Reshaping a nanobody against citrate lyase acyl carrier protein

An isoleucine juts from a strand of bacterial citrate lyase acyl carrier protein, offering a binder a hydrophobic knob. Around it, the target presents leucines, an alanine and several long, charged side chains. The binder is a 118-residue nanobody. Every structure and outcome here comes from computation, and none from experiment.

Target sequence: MNIKKQAISGTLLSNDCLVAIEPGDGDIEIQIESIVKDAFGDQIEKAIREKLSEMNIVSCRVKIEDKGALDCTIKARVEVAVNRSYE

Starting nanobody: QVQLVEYGGGSVQAGGYLRLSCVASGSISSFDILGWYRQAPGKERELVASIYRSGITDYADSVKGRFTISRDNAKNTVYLQMNSLKPEDTAVYYCAALKVTFDWIRYWGQGTQVTVSS

Backbone model:
Amino acid sequence: MNIKKQAISGTLLSNDCLVAIEPGDGDIEIQIESIVKDAFGDQIEKAIREKLSEMNIVSCRVKIEDKGALDCTIKARVEVAVNRSYE
Amino acid sequence: QVQLVEYGGGSVQAGGYLRLSCVASGSISSFDILGWYRQAPGKERELVASIYRSGITDYADSVKGRFTISRDNAKNTVYLQMNSLKPEDTAVYYCAALKVTFDWIRYWGQGTQVTVSS
Repeated sequence: MNIKKQAISGTLLSNDCLVAIEPGDGDIEIQIESIVKDAFGDQIEKAIREKLSEMNIVSCRVKIEDKGALDCTIKARVEVAVNRSYE
Repeated sequence: QVQLVEYGGGSVQAGGYLRLSCVASGSISSFDILGWYRQAPGKERELVASIYRSGITDYADSVKGRFTISRDNAKNTVYLQMNSLKPEDTAVYYCAALKVTFDWIRYWGQGTQVTVSS
């Protein structure tokens, strides 16, 4: 499956995150802005990469602005953004 | 380059209502997300309500069922109808616009004070 267009998912409410995805240049690039980045940035990146791998995405750009979301919320927002990006 | 100006703030008794307006100097239909934030003295600015380009809306739990966000693209205006106001709603309210395409560009208004007395 290939990312075809930019798409977004989620909110900037507390305990949520806003995820944007767009087509990549042959790899996965992840940009994280999080209120807990110093403590949990690696875990946030891992959650994103795990969901992308599960969905067979090998090329995209992802930006996430996290307001303290649980890993399961992050994965759900990524999945919805990917699904919205298909054409 | 877009300016946002809030109107409609003021003082009201608990249980009352106010309607805030946010007028943009340019087209609001180009933004992915429009929203209202608030900041009480000594607290962090928090998102209260947002409206997406699609028309989908989201609300903070503390205001759900009492506040309604809406927009009028022809007037380049975003509204916040605030019903059943509580003293805890006292804050400066800010309008915000987010454009996610290409780079994340965020615009803020200067804010309007809302005071709810018991």

Numbering runs sequentially along each chain and follows no antibody scheme. At the start, the binder's I33, Y52 and V100 gather around target I8. Binder L47 and D58 rest on the target loop from T11 to L13. In CDR3, W104 covers target L18, A20, K63 and E65, and R106 forms a salt bridge with that same E65. This design is the first lead.

1. With F102->H and D103->L, the binder likely ranks above the starting design. In CDR3, D103 has no lasting contact, whereas leucine lies across target A20 to E22 and R61 to K63, with a backbone hydrogen bond to E22. The carbon-rich stems of those charged residues plausibly suit a nonpolar partner. H102 turns a light touch on target Q6 into a backbone hydrogen bond. Although binder I33 and Y52 lose packing, both changes are carried forward.

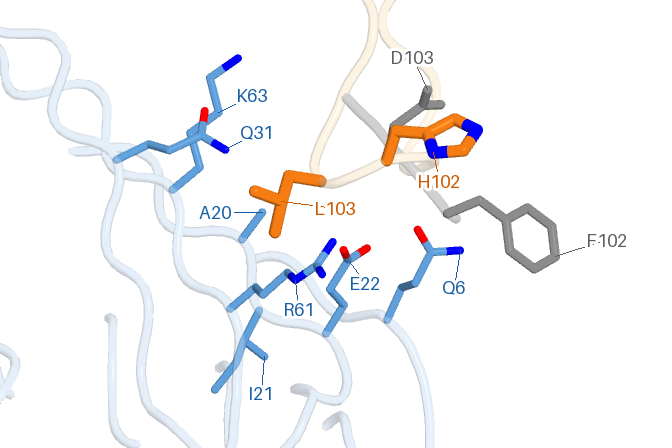
D103->L and F102->H near target Q6, A20, E22 and K63, with the old binder laid onto the new pose, old side chains gray, new ones orange and target residues blue. Each close-up shows one of several predicted models, with close polar atoms joined by dashes; the discussion ignores those that don't recur across predictions.

2. Checked in silico, D58->E, V100->A, T101->G and L103->Y look like a large downgrade from the current lead. The variant cannot be placed reliably, so its contacts are unknown. Alanine may give up valine's packing on target Q6 and I8, glycine may loosen CDR3, and tyrosine may be too bulky for leucine's place.

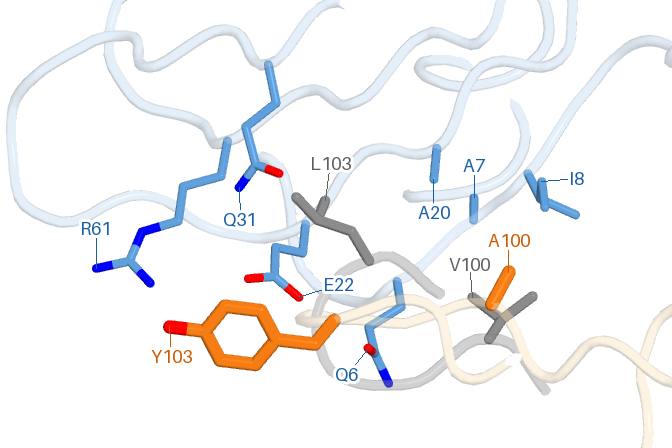
L103->Y and V100->A laid onto the earlier pose, near target Q6, I8, A20 and E22.

3. The changes under evaluation are Y52->N and L103->F, and the result is a looser predicted binder than the current lead. In CDR2, asparagine loses tyrosine's hydrogen bond to the backbone of target G10. Phenylalanine covers much of leucine's patch but loses target I21 and the backbone bond to E22, suggesting that hydrophobicity alone is insufficient there.

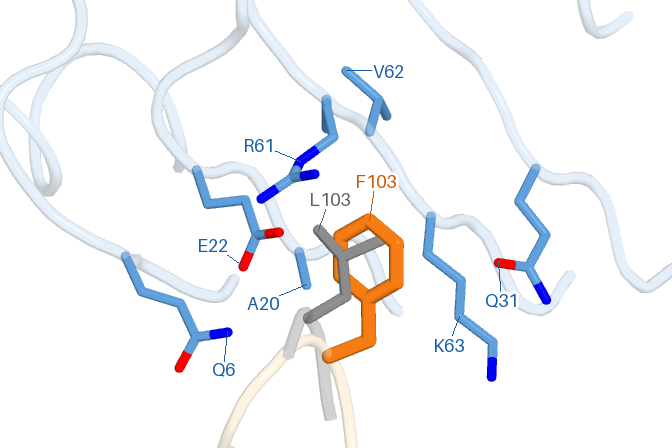
L103->F beside target A20, E22, R61, V62 and K63.

4. In silico, the D32->I variant's affinity declines sharply relative to the current lead. The CDR1 aspartate has no stable partner, while isoleucine packs against target I8. Binder I33 and D58 also gain packing on target L18 and L13, respectively. These added contacts do not explain the decline.

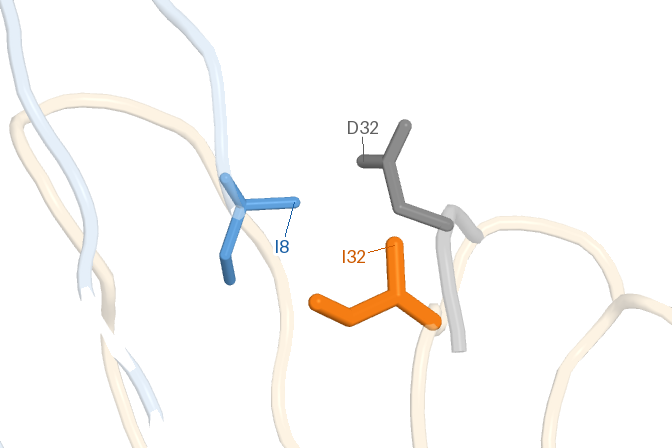
D32->I beside target I8.

5. I'd call D32->N, I56->R, L103->D and W104->F a predicted loser against the current lead. N32 and R56, at previously unengaged positions, only graze the target. Aspartate gives up leucine's broad packing and backbone bond, and phenylalanine misses target L18 and I64, which tryptophan reaches. Reduced CDR3 coverage of the strands is a likely cause.

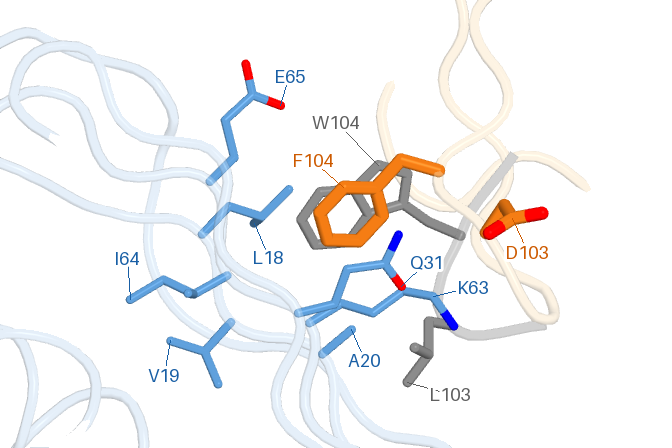
W104->F and L103->D near target L18, A20, K63 and E65.

6. For I33->M, Y52->W, D58->E and L103->D, predicted binding moves downward from the current lead. M33 now rests on target L12, W52 trades a hydrogen bond for packing on target I8 and L18, and E58 settles against target T11. D103, however, merely brushes target K63. The gains apparently cannot replace what leucine supplies.

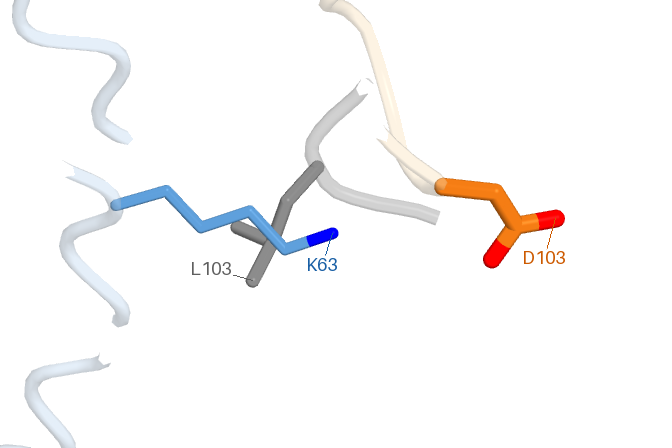
L103->D near target K63, with the old binder laid onto the new pose.

7. With L98->I and L103->D, the binder likely ranks far below the current lead. No dependable pose emerges. In the lead, L98 lightly touches target I8 and L18. Moving its branch point closer to the backbone might disturb CDR3, compounding the replacement of nonpolar L103 by a charge.

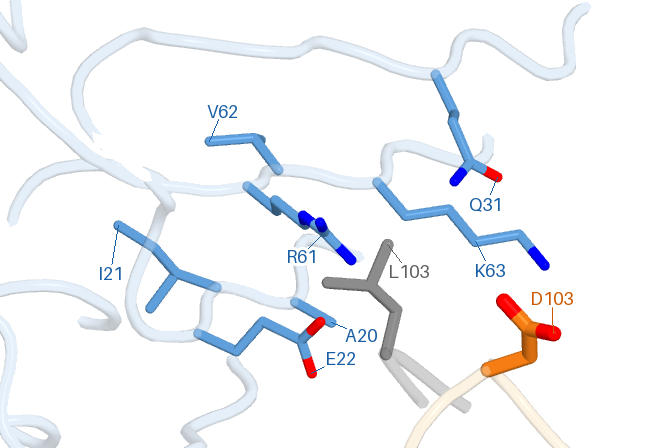
L103->D laid onto the earlier pose, near target A20, E22, R61 and K63.

8. Checked in silico, Y59->G looks like a wash, and the current lead stays. Tyrosine and glycine alike only skim target L13, so this CDR2 ring seems to contribute little. Binder Y52 loses its hydrogen bond to target G10 at no evident cost.

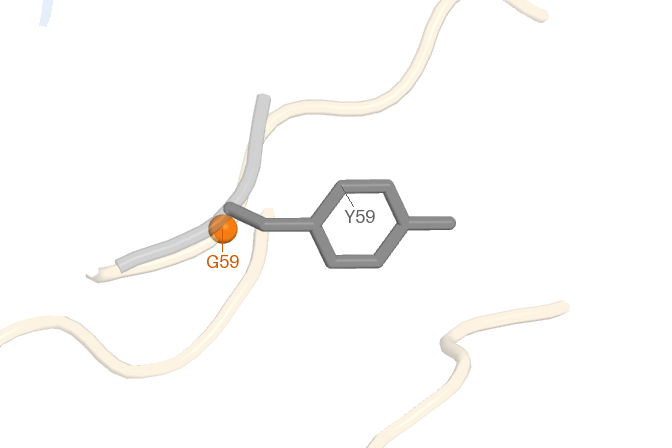
Y59->G, with no target residue close enough to draw.

9. The change under evaluation is L103->I, and it gives a far looser predicted binder than the current lead. Leucine's contacts across the target's strands give way to an uncertain pose. The two side chains match in size and are similarly hydrophobic, but isoleucine branches next to the backbone. This single change therefore suggests that shape matters greatly at binder position 103.

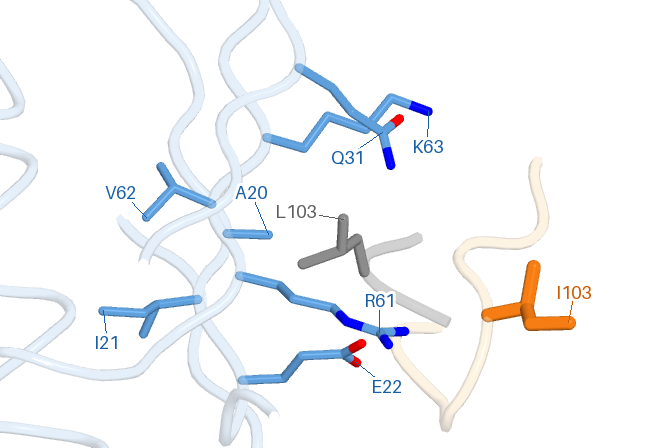
L103->I laid onto the earlier pose, near target A20, E22, R61 and K63.

10. I'd call Y59->M with T101->Y neutral for predicted binding, so the current lead remains. Before and after, binder position 59 just grazes target L13, and position 101 does the same with target Q6. Binder L103 adds a backbone hydrogen bond to Q6 without a clear benefit.

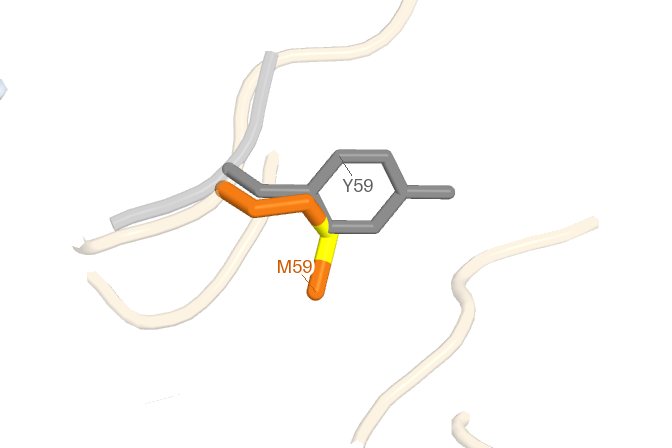
Y59->M, with no target residue within drawing range.

11. For Y52->F, I56->R, L103->G and W104->F, the predicted direction is downward from the current lead. The pose shifts, glycine surrenders leucine's packing, and F104 no longer covers target A20. F52 exchanges its bond to target G10 for packing on I8. R56 now bonds to the G10 backbone but sits near target R84, where like charges may repel.

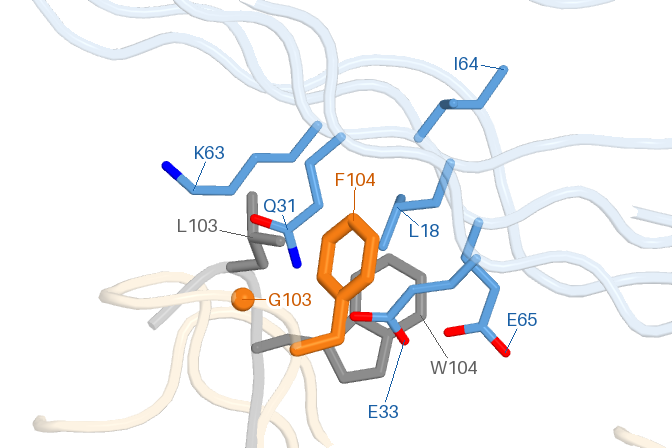
W104->F and L103->G near target L18, K63, I64 and E65, with the old binder laid onto the new pose.

12. In silico, the Y59->D variant's affinity is on par with that of the current lead, which is retained. Aspartate keeps the same faint contact with target L13. Tolerance of glycine, methionine and now a charge fits a position on the rim of the interface.

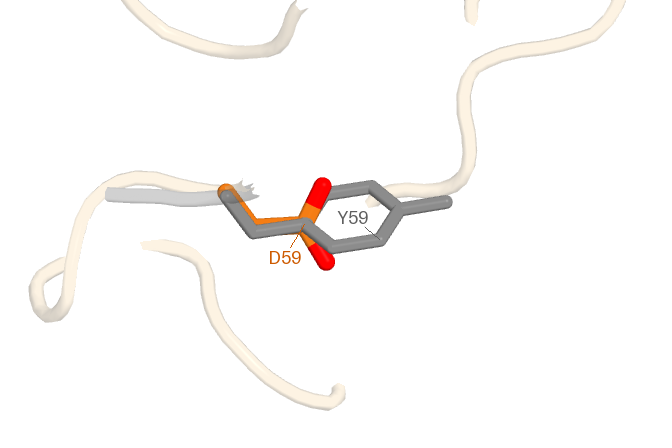
Y59->D, with no target residue near enough to show.

13. With I56->G, the binder likely ranks above the current lead. Neither residue has a steady contact with the target, and binder Y52 loses its hydrogen bond to target G10, so the contacts offer no explanation. Glycine may ease the CDR2 turn or remove an exposed hydrophobic group. The change is carried forward with H102 and L103.

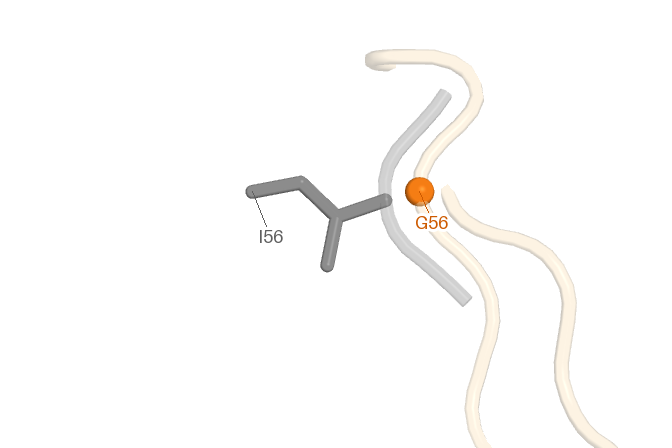
I56->G, with no target residue close enough to draw.

14. Checked in silico, Y52->H, H102->K, L103->D and W104->F look like a major downgrade from the current lead. H52 gains packing on target I8, and the backbone bond from position 102 moves from target Q6 to K63. D103 only brushes target Q31 and K63, while F104 loses target L18 and A20. Uncovering this nonpolar surface probably outweighs the gains.

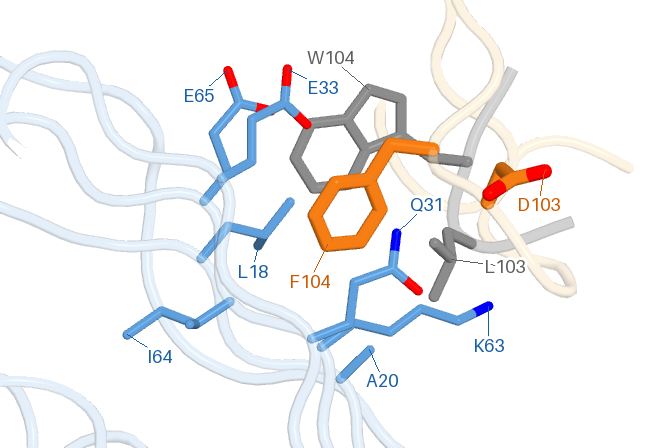
W104->F and L103->D near target L18, A20, Q31 and K63, with the old binder laid onto the new pose.

15. Under evaluation are I33->Y, Y59->I, T101->F and R106->E, which yield a looser predicted binder than the current lead. In a shifted pose, Y33 leans on target L18, I59 is out of contact, and F101 spreads from target Q6 to I8 and A20 through E22. E106 pairs with target K67 but faces a like charge at E65, arginine's former partner. That repulsion may hurt, as may binder L47 leaving target L12 and L13.

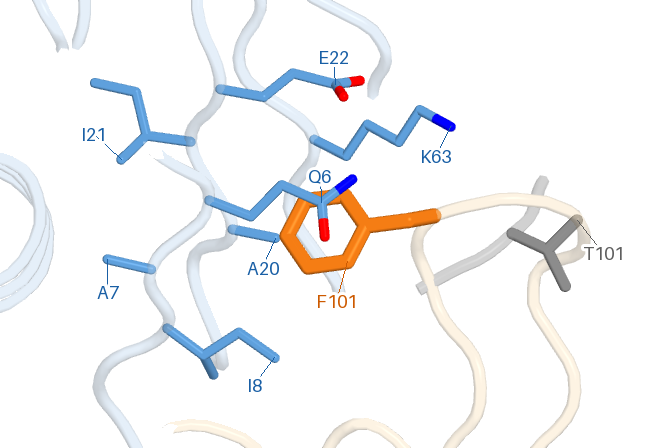
T101->F near target Q6, I8, A20, E22 and K63, with the old binder laid onto the new pose.

16. In silico, D32->I, now made alongside G56, lowers affinity steeply relative to the current lead. Isoleucine again reaches target I8 from a previously idle position. This time binder H102 loses its backbone bond to target Q6, and L103 slips off target V62. CDR3 may be disturbed, though these losses cannot explain variant 4.

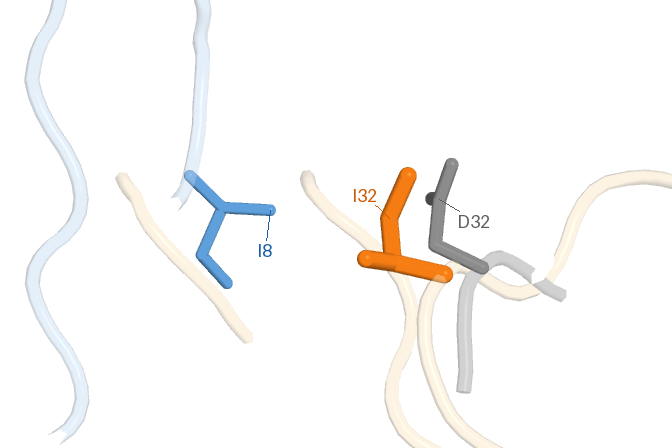
D32->I next to target I8.

17. I'd call S30->R neutral for expected binding, and the current lead stands. Neither serine nor the much longer arginine holds a contact with the target, so this CDR1 position probably faces solvent.

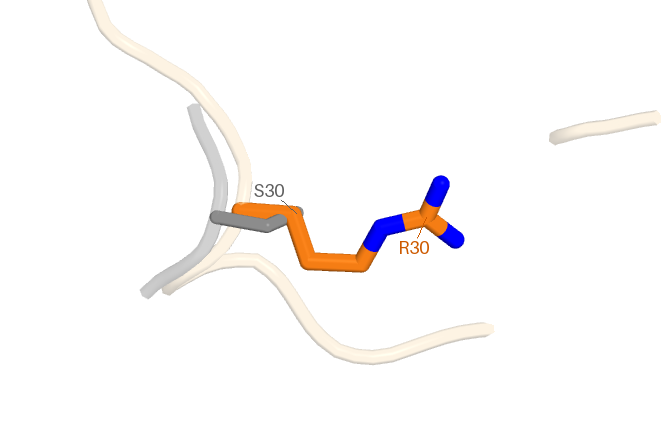
S30->R, with no target residue within drawing range.

18. For G56->R, V100->A, L103->D and W104->F, predicted binding heads far below the current lead. R56 brings its charge near target R84, A100 gains a backbone bond to target Q6 but loses I8, and D103 forfeits leucine's packing. Binder H102 also loses its bond to Q6. F104 keeps tryptophan's partners here, so the other changes are the more visible suspects.

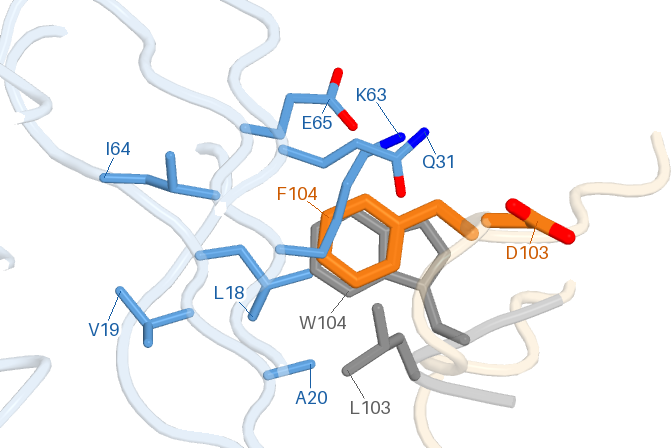
W104->F and L103->D beside target L18, A20, K63 and E65.

19. With D32->I, Y52->H, L98->F and V100->L, the binder likely ranks above the current lead. F98 packs against target L12 and L18, where leucine made only glancing contacts. L100 extends valine's hold on target I8 to Q6 and A7, adding a backbone bond to Q6. I32 also meets I8, H52 grazes it, and binder W104 gains a backbone bond to target K63. Larger nonpolar groups seem to fill this region together. D32->I fares badly alone, so it either depends on its neighbors or is outweighed by them. All four changes are kept.

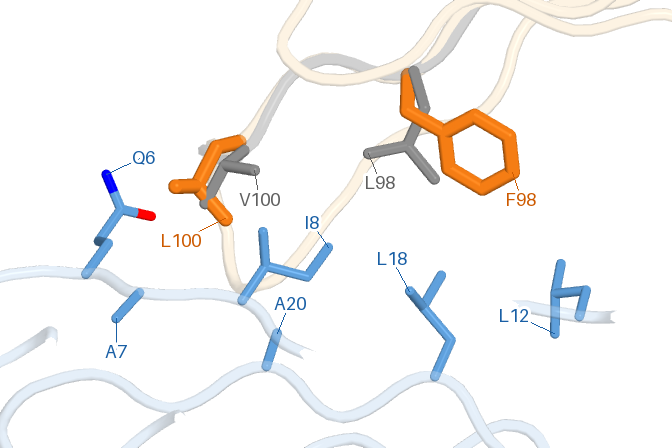
V100->L and L98->F among target Q6, A7, I8, L12 and L18.

Variant 19 is the best design overall and is predicted to bind far better than the start, with moderate confidence in its modelled interface. It carries D32->I, Y52->H, I56->G, L98->F, V100->L, F102->H and D103->L.

Final sequence: QVQLVEYGGGSVQAGGYLRLSCVASGSISSFIILGWYRQAPGKERELVASIHRSGGTDYADSVKGRFTISRDNAKNTVYLQMNSLKPEDTAVYYCAAFKLTHLWIRYWGQGTQVTVSS

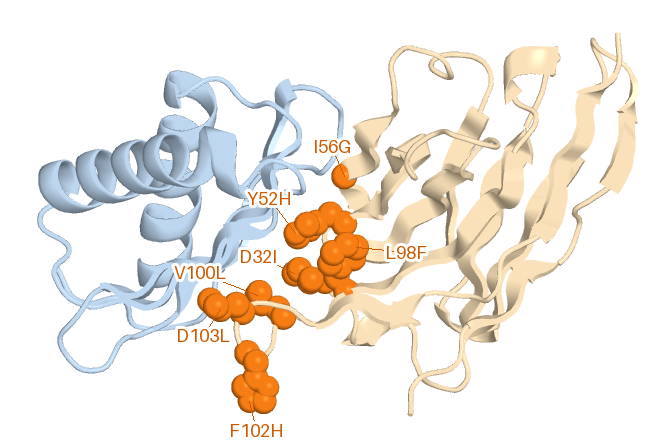
The final complex, with the target pale blue, the binder pale orange and side chains that differ from the start as orange spheres.

Against this target, the predictions favor a CDR3 that lays nonpolar side chains across the strands and secures them with backbone hydrogen bonds. Leucine is preferred at binder position 103, over target A20 to E22 and R61 to K63. Every variant replacing it fares worse, though only isoleucine is tested alone. Beside it, the favored design keeps tryptophan at 104 over target L18 and A20, and a positive charge at 106 facing target E65. The evidence for both comes from combined changes.

The predictions also favor hydrophobic cover for target I8, L12 and L18, supplied as a group by binder I32, F98 and L100. Framework L47 holds target L12 and L13, and the backbones of L100 and H102 bond to target Q6. Glycine is preferred at binder position 56, while positions 30 and 59 appear tolerant.

They argue against isoleucine at binder position 103 and against D32->I alone. Less directly, they disfavor aspartate, glycine or an aromatic ring at 103, and like charges placed near target E65 or R84. Extra contacts elsewhere do not rescue any variant that gives up the binder's L103.